# Designing a nanobody against a phage connector protein

The target is the phage gp6-like head-tail connector protein from Phyllobacteriaceae.

Target sequence: MAVNLADLKAECRVLHSHEDTLLQRKLDTAKIFVESRIGQKLDEFEDGVPAPLDEAVLKVAAHLYEWRGVASETALTQIPEGFRALVNIYRKRPFA

Starting nanobody, numbered sequentially along the chain: QVQLVETGGGSVQAGDSLTLSCAASERISSFVAIGWYRQVPGKEREPVAALTIRLDRANYADSVEGRFTISRDNAKNTMYLRMSSLKPEDTAVYYCAANRDPSSYSNYQYWGQGTQVTVSS

Backbone model:
């Protein structure tokens, strides 16, 4: 099972439902961002998404939520570089 | 059909601790999230705590942070709210709730009937 909105709401410390659509959009964007960095879709993992990738998605989505008053492209340039290690071991290699 | 039953409510004095229990008729692991709400007569029901099941992440209302702890025991199909350092303003009817649908994560589908907690000065 992939990271869901309840997980993101816990990460952001949000108990209300008034921003659910916004939060879901941030979660979707975060998933795409992580997939672009590892070179494969999260649903391609046979045994489910690895825990470090779940954490990476949550941290990116929470960051996008914190920066929700700016364009997502601008917010993505501010992603903490410490998340590189969370995804590095899952990066798909580009050659056979 | 999921049934939730709260127990453990009662009257205590300020500064005391109390633990509420919520027994579920189905496995806790089948839920996306569980939570506790409370309601003072004449006011809207307000969230107190929530716990995500797969990632085990807890979130609390500011008014209870550091004093209350949400948890679960999968073997007993029971969720808990441990309340410490209770204050008179914690007096309310407490409800447990559960969400099974990841696409409706903001709406709890299943609710208990509530248990009264009364905190005296």
């Amino acid at each position: 099972m992939a990271v869901n909105l309840a997980d993101l709401k816990a990460e952001c410390r949000v108990l209300h439902s008034h921003e659910d659509t916004l939060l879901q959009r941030k979660l979707d964007t975060a998933k795409i961002f992580v997939e672009s960095r590892i070179g494969q879709k999260l649903d391609e993992f046979e045994d489910g998404v690895p825990a470090p990738l779940d954490e990476a998605v949550l941290k990116v989505a929470a960051h996008l939520y914190e920066w929700r008053g700016v364009a997502s492209e601008t917010a993505l340039t501010q992603i903490p570089e410490g998340f590189r290690a969370l995804v590095n071991i899952y990066r798909k290699r580009p050659f056979a | 059909q999921v049934q939730l039953v709260e127990t453990g409510g009662g009257s205590v004095q300020a500064g005391d601790s109390l633990t509420l229990s919520c027994a579920a008729s189905e496995r806790i692991s089948s839920f996306v999230a569980i939570g506790w709400y409370r309601q003072v007569p004449g006011k809207e029901r307000e969230p107190v705590a929530a716990l995500t099941i797969r990632l085990d992440r807890a979130n609390y209302a500011d008014s209870v942070e550091g004093r209350f702890t949400i948890s679960r025991d999968n073997a007993k199909n029971t969720m808990y709210l441990r309340m410490s350092s209770l204050k008179p303003e914690d007096t309310a009817v407490y409800y447990c709730a559960a969400n099974r649908d990841p696409s409706s994560y903001s709406n709890y589908q299943y609710w208990g009937q509530g248990t009264q907690v009364t905190v005296s000065s």

All structures and binding effects here are computed predictions, not experimental measurements.

## Candidate 1

Q: Do Ala33Glu in CDR1 and Asn59Ser in CDR2 raise, lower or preserve predicted binding?

A: They roughly preserve it, in a different pose. Asn59 lies against target Ala10, Arg13 and Leu15 and hydrogen-bonds to the Val14 backbone; serine only bonds to the target's Leu15 backbone. Glu33 adds a salt bridge to target Arg13, which may compensate. The starting design remains the reference, on which the next candidate is built.

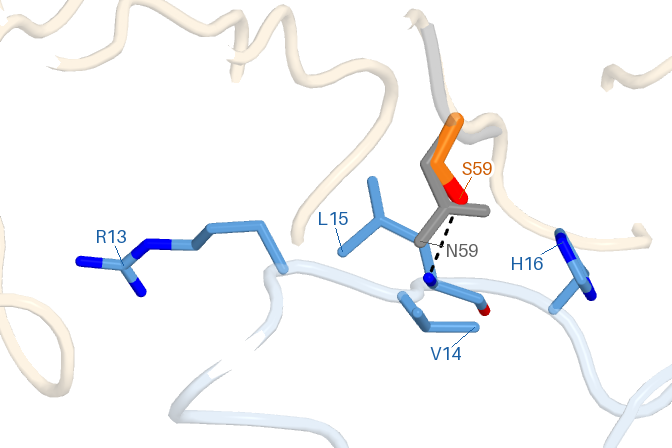
Asn59Ser near target Arg13, Val14 and Leu15, with the old binder overlaid on the new pose (old side chain gray, new orange, target blue). In every panel, a dashed line is a polar contact in that particular model; the text goes by what most predictions agree on, which may be fewer bonds.

## Candidate 2

Q: Is binding tighter or looser after Ser104Gly in CDR3?

A: Tighter, as modelled. Serine has no stable partner, whereas Gly104 forms a backbone-to-backbone hydrogen bond with target Ala6. Glycine's flexibility may let the loop settle against this helix. This becomes the reference.

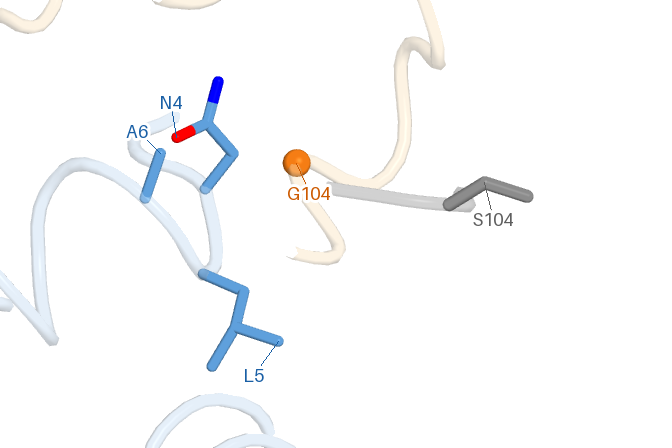
Ser104Gly near target Asn4, Leu5 and Ala6, with the old binder overlaid on the new pose.

## Candidate 3

Q: What happens to binding with Ser106Lys in CDR3?

A: It is predicted to get much weaker. Ser106 hydrogen-bonds to target Lys9 and Asp20. The variant cannot be placed reliably, but a long, positive side chain could crowd this spot and repel target Lys9. The reference stands.

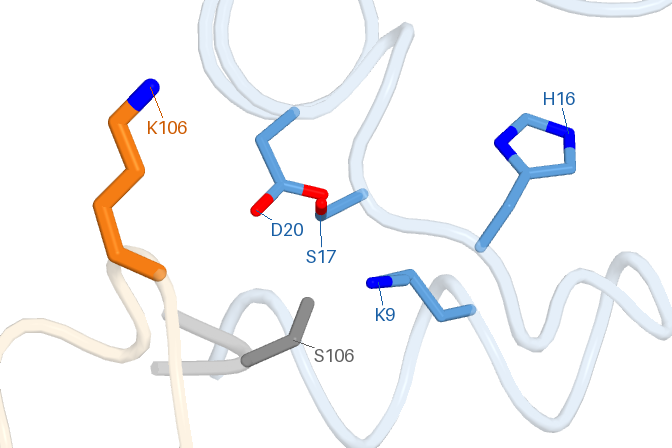
Ser106Lys overlaid on the earlier pose, near target Lys9 and Asp20.

## Candidate 4

Q: Do Val32Ala in CDR1 and Ser103Thr in CDR3 raise, lower or preserve predicted binding?

A: They lower it. Position 32 only grazes the target either way. Binder positions 103 and 104 lose their backbone bonds to target Leu5 and Ala6, and Tyr105 loses its packing against target Leu5 and Asp20. Branched threonine may distort the loop, though its effect is not isolated. Neither change is kept.

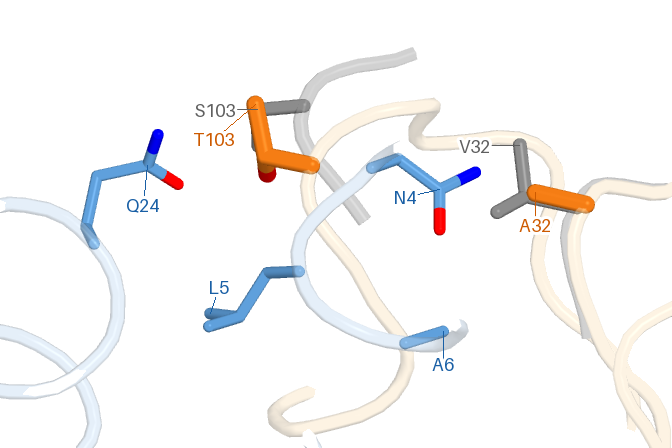
Ser103Thr and Val32Ala near target Asn4, Leu5, Ala6 and Gln24.

## Candidate 5

Q: Tighter or looser after Arg57Lys in CDR2 and Ser106Gly in CDR3?

A: Looser, by prediction. Arg57 forms salt bridges with target Glu11 and Glu55; lysine, despite its charge, merely rests against target Ala10. Arginine's longer reach and forked tip may be needed. Gly106 bonds to target Asp20 through its backbone but loses target Lys9, while binder Asn59 loses its bond to target Val14. Both changes are dropped.

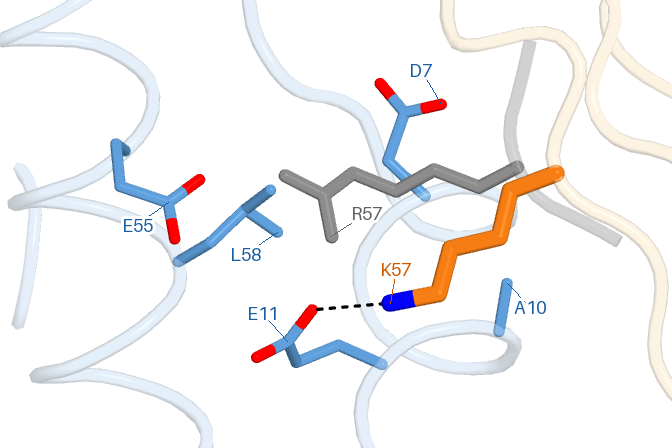
Arg57Lys near target Ala10, Glu11 and Glu55.

## Candidate 6

Q: What happens if we go with Asn59Arg in CDR2 and Pro102Ser in CDR3?

A: Predicted binding falls sharply, and no reliable pose emerges. Arginine may fit poorly in asparagine's place beside the positive target Arg13. Pro102 only brushes target Asn4, but its ring may brace CDR3. Either change could be responsible, and neither is kept.

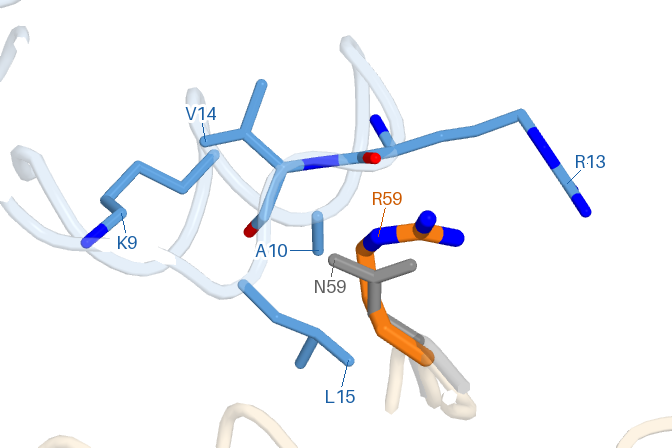
Asn59Arg near target Ala10, Arg13, Val14 and Leu15.

## Candidate 7

Q: Do Asp101Leu and Pro102Ser, both in CDR3, raise, lower or preserve predicted binding?

A: They lower it greatly, leaving the pose uncertain. Neither original residue has much contact with the target, so contacts do not explain this. Pro102Ser is shared with candidate 6, which suggests a role in loop shape without proving it. The reference is unchanged.

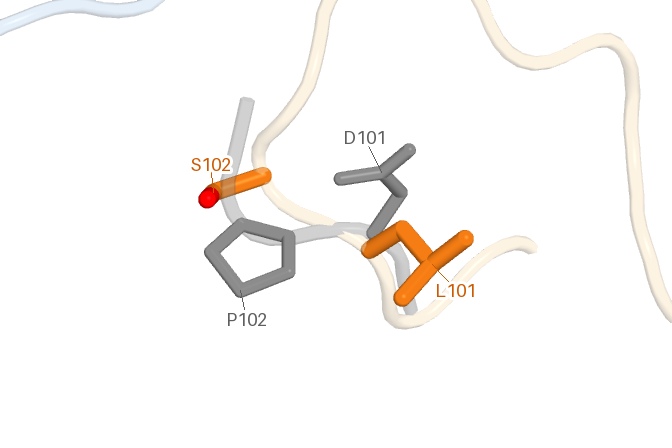
Asp101Leu and Pro102Ser overlaid on the earlier pose.

## Candidate 8

Q: Tighter or looser after Val32Ala in CDR1 and Arg54Tyr in CDR2?

A: Tighter, as computed. Arg54 bonds to the backbone of target Met1 and Ala2 and forms a salt bridge with target Asp54. Tyrosine hydrogen-bonds to target Met1 and Asp54 while packing against both, along with Ala2, Val3 and Asp7. Binder Leu55 also gains a backbone bond to target Asp7. Ala32 has no lasting contact, so the ring's broad packing is the likelier cause. Both changes enter the reference.

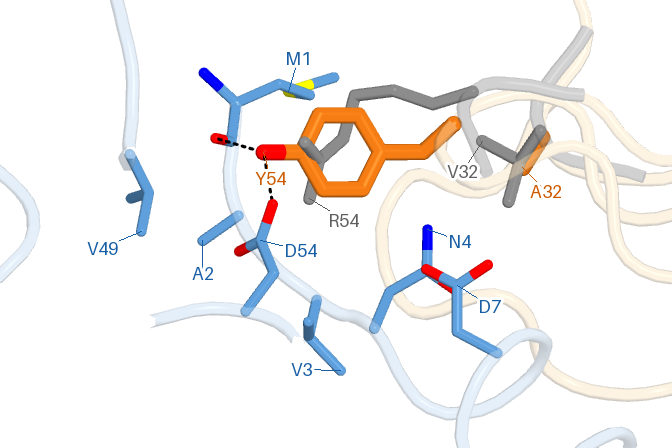
Arg54Tyr and Val32Ala near target Met1, Ala2, Val3 and Asp54.

## Candidate 9

Q: What happens to binding with Tyr54Arg in CDR2 and Asn107Pro in CDR3?

A: It is expected to weaken. Arginine recovers its salt bridge to target Asp54 but packs only against target Met1 and Ala2. Binder Leu55 and Gly104 lose their backbone bonds. Position 107 has no stable contact either way, though proline could strain the loop, so the causes cannot be separated. The reference stays.

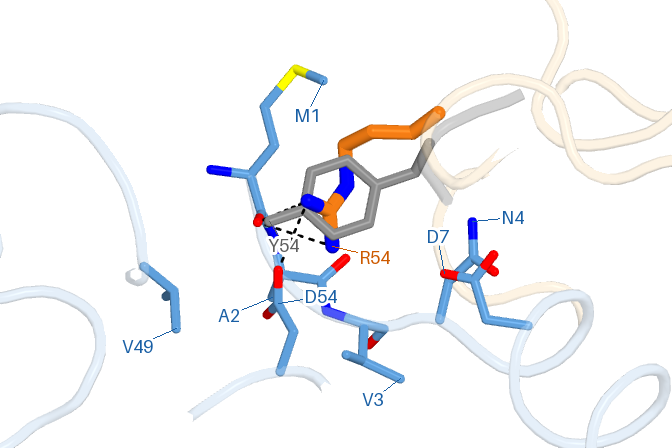
Tyr54Arg near target Met1, Ala2 and Asp54.

## Candidate 10

Q: Does Arg57Glu in CDR2 raise, lower or preserve predicted binding?

A: It lowers it severely, with no dependable pose. A negative charge replaces the positive one that pairs with target Glu11 and Glu55, probably turning attraction into repulsion. Arg57 stays.

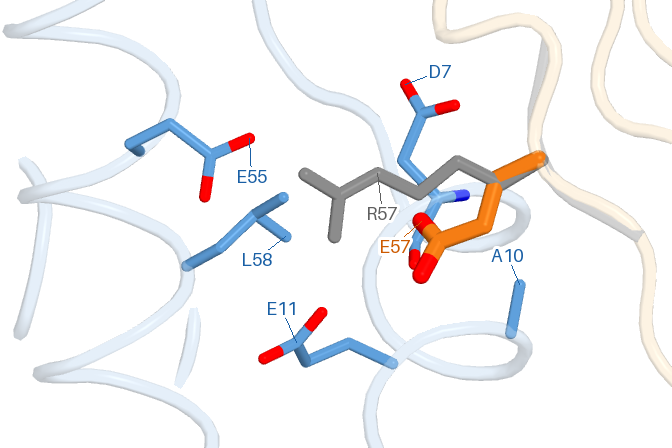
Arg57Glu overlaid on the earlier pose, near target Glu11 and Glu55.

## Candidate 11

Q: Tighter or looser after Leu55Met in CDR2 and Ser106Gly in CDR3?

A: Tighter, by prediction. Methionine keeps leucine's contacts with target Asp7 and Leu58 and also reaches target Val3 and Asp54. Position 106 gives up its bond to target Lys9, and Gly104 its bond to target Ala6. Packing by the longer, flexible methionine plausibly outweighs these losses, although it is not tested alone. The pair joins the reference.

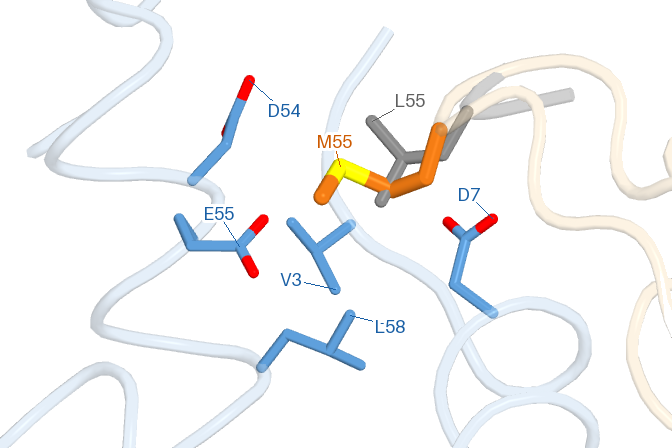
Leu55Met near target Val3, Asp7, Asp54 and Leu58.

## Candidate 12

Q: What happens if we go with Asn107Asp in CDR3?

A: Predicted binding improves. In the current reference, Asn107 hydrogen-bonds to target Ser17, and aspartate does the same, so the contacts alone do not explain the gain. A charged carboxylate may accept that bond more strongly. Asp107 is carried forward.

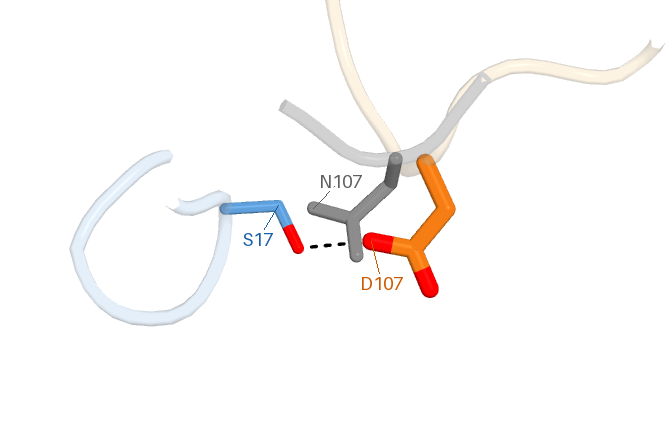
Asn107Asp near target Ser17, with the old binder overlaid on the new pose.

## Candidate 13

Q: Do Ala33Leu in CDR1 and Asn59Thr in CDR2 raise, lower or preserve predicted binding?

A: They lower it. Leu33 packs against target Ala6, which alanine only skims. Thr59 retains contact with target Arg13 and Leu15 but loses Ala10 and the Val14 backbone bond. Asparagine's amide seems better suited to reaching this target loop. Neither change is kept.

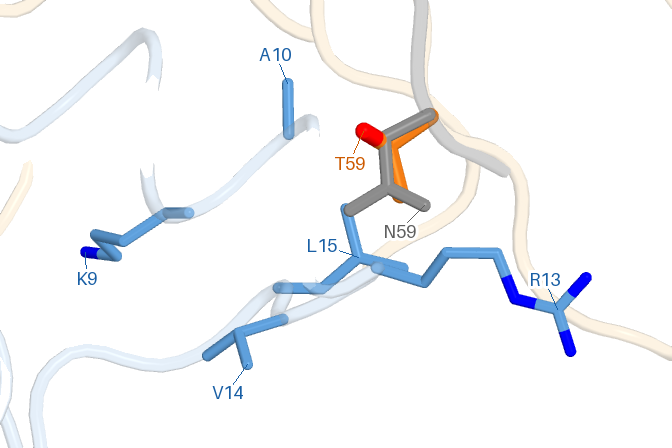
Asn59Thr near target Ala10, Arg13, Val14 and Leu15.

## Candidate 14

Q: Tighter or looser after Tyr54Leu in CDR2?

A: Much looser, as modelled. Leucine still touches target Met1 and Val3, but loses the packing against Ala2 and Asp54 and tyrosine's hydrogen bonds. Hydrophobicity alone appears insufficient where a flat ring with a polar tip fits. Tyr54 stays.

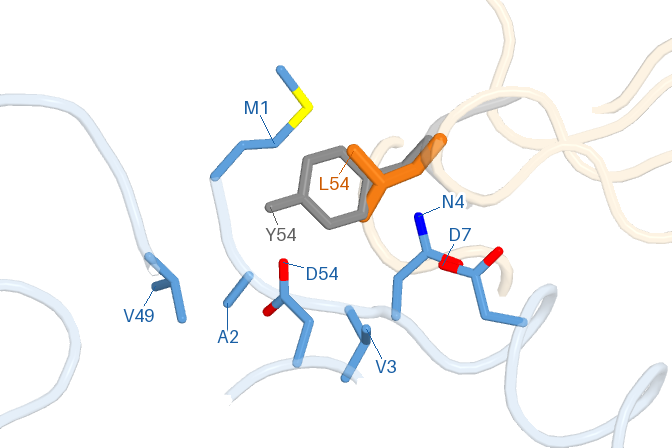
Tyr54Leu near target Met1, Val3 and Asp54.

## Candidate 15

Q: What happens to binding with Arg57Val in CDR2 and Tyr105Pro in CDR3?

A: It is predicted to get far weaker. Val57 touches target Ala10 but cannot form arginine's salt bridges. Tyr105 lies across target Leu5, Asp20 and Thr21 and hydrogen-bonds to Thr21; proline keeps only the Asp20 contact. Both losses probably matter, and the reference stands.

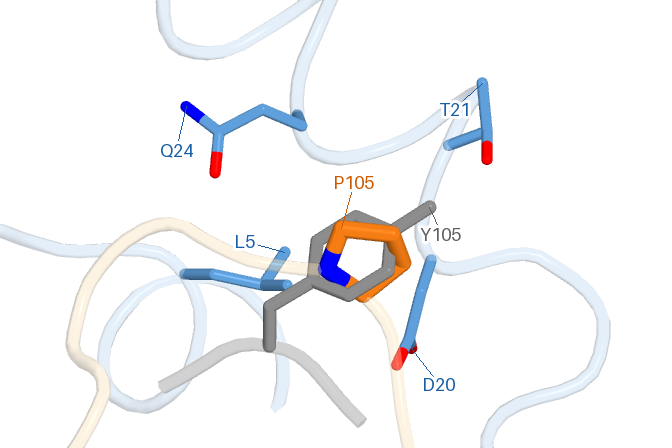
Tyr105Pro near target Leu5, Asp20 and Thr21.

## Candidate 16

Q: Does Met55Asn in CDR2 raise, lower or preserve predicted binding?

A: It lowers it greatly, and the binder's placement becomes uncertain. Short, polar asparagine is probably a poor substitute for methionine against the hydrophobic target residues Val3 and Leu58. Met55 stays.

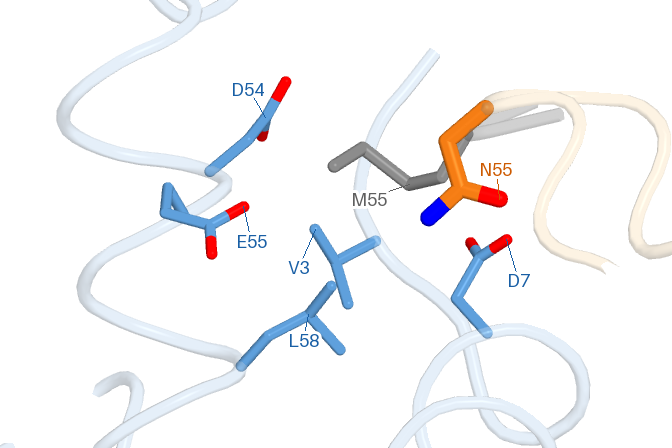
Met55Asn overlaid on the earlier pose, near target Val3, Asp7 and Leu58.

## Candidate 17

Q: Tighter or looser after Tyr54Pro in CDR2?

A: Far looser, as computed. Tyrosine's packing and hydrogen bonds give way to glancing contact with target Met1, Ala2, Asn4 and Asp7. Proline likely lacks the reach and may also bend CDR2. The change is dropped.

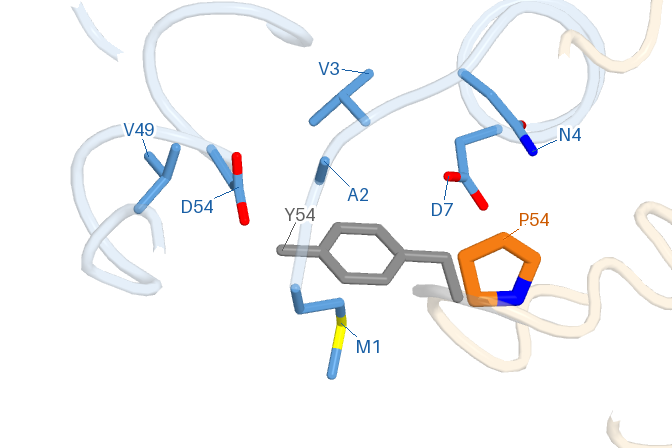
Tyr54Pro near target Met1, Ala2, Asn4 and Asp7.

## Candidate 18

Q: What happens if we go with Met55Leu in CDR2 and Tyr105Thr in CDR3?

A: Predicted binding weakens. Leu55 keeps target Asp7 and Leu58 but no longer reaches Val3 or Asp54. Thr105 keeps target Leu5 but loses Asp20 and Thr21. Both shorter side chains seem to cover less surface, though their shares of the loss are unknown. The reference holds.

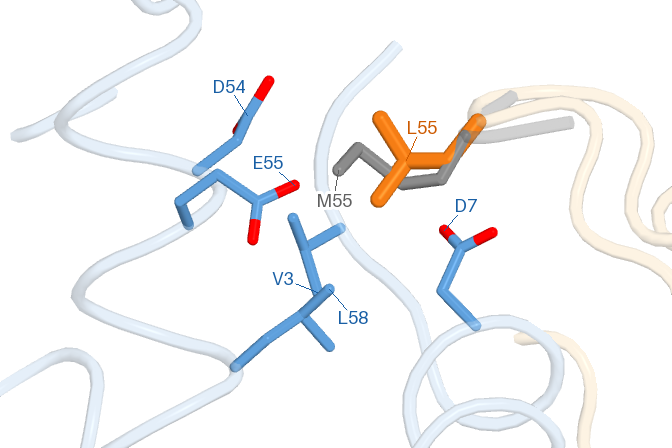
Met55Leu near target Val3, Asp7, Asp54 and Leu58.

## The resulting design

Candidate 12 is the best overall, with far better predicted binding than the start. It carries Val32Ala, Arg54Tyr, Leu55Met, Ser104Gly, Ser106Gly and Asn107Asp, and its interface is modelled with confidence.

Final sequence: QVQLVETGGGSVQAGDSLTLSCAASERISSFAAIGWYRQVPGKEREPVAALTIYMDRANYADSVEGRFTISRDNAKNTMYLRMSSLKPEDTAVYYCAANRDPSGYGDYQYWGQGTQVTVSS

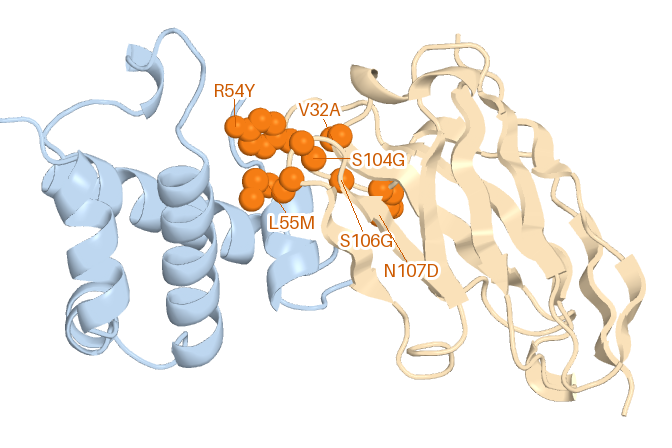
The final complex, with the target pale blue, the binder pale orange and side chains that differ from the start as orange spheres.

## What this target wants

In CDR2, the predictions favor tyrosine at 54, combining packing and hydrogen bonds at the target's N-terminus and Asp54, and a long, hydrophobic methionine at 55, reaching target Val3 and Leu58. They favor arginine at 57 to pair with target Glu11 and Glu55, and asparagine at 59 to bond with the target's Val14 backbone.

In CDR3, they favor glycine at 104, tyrosine at 105 against target Leu5, Asp20 and Thr21, a small residue at 106, and aspartate at 107 facing target Ser17. Ser103 supplies a backbone bond to target Leu5. Binder Pro47, Thr52 and Glu65 also contact the target, but no alternatives are tested there.

The predictions disfavor leucine or proline at 54, asparagine at 55, a negative charge at 57 and lysine at 106. They also suggest leaving Asp101, Pro102 and Ser103 alone, although that evidence, like the evidence for Asn59 and Tyr105, comes only from paired changes.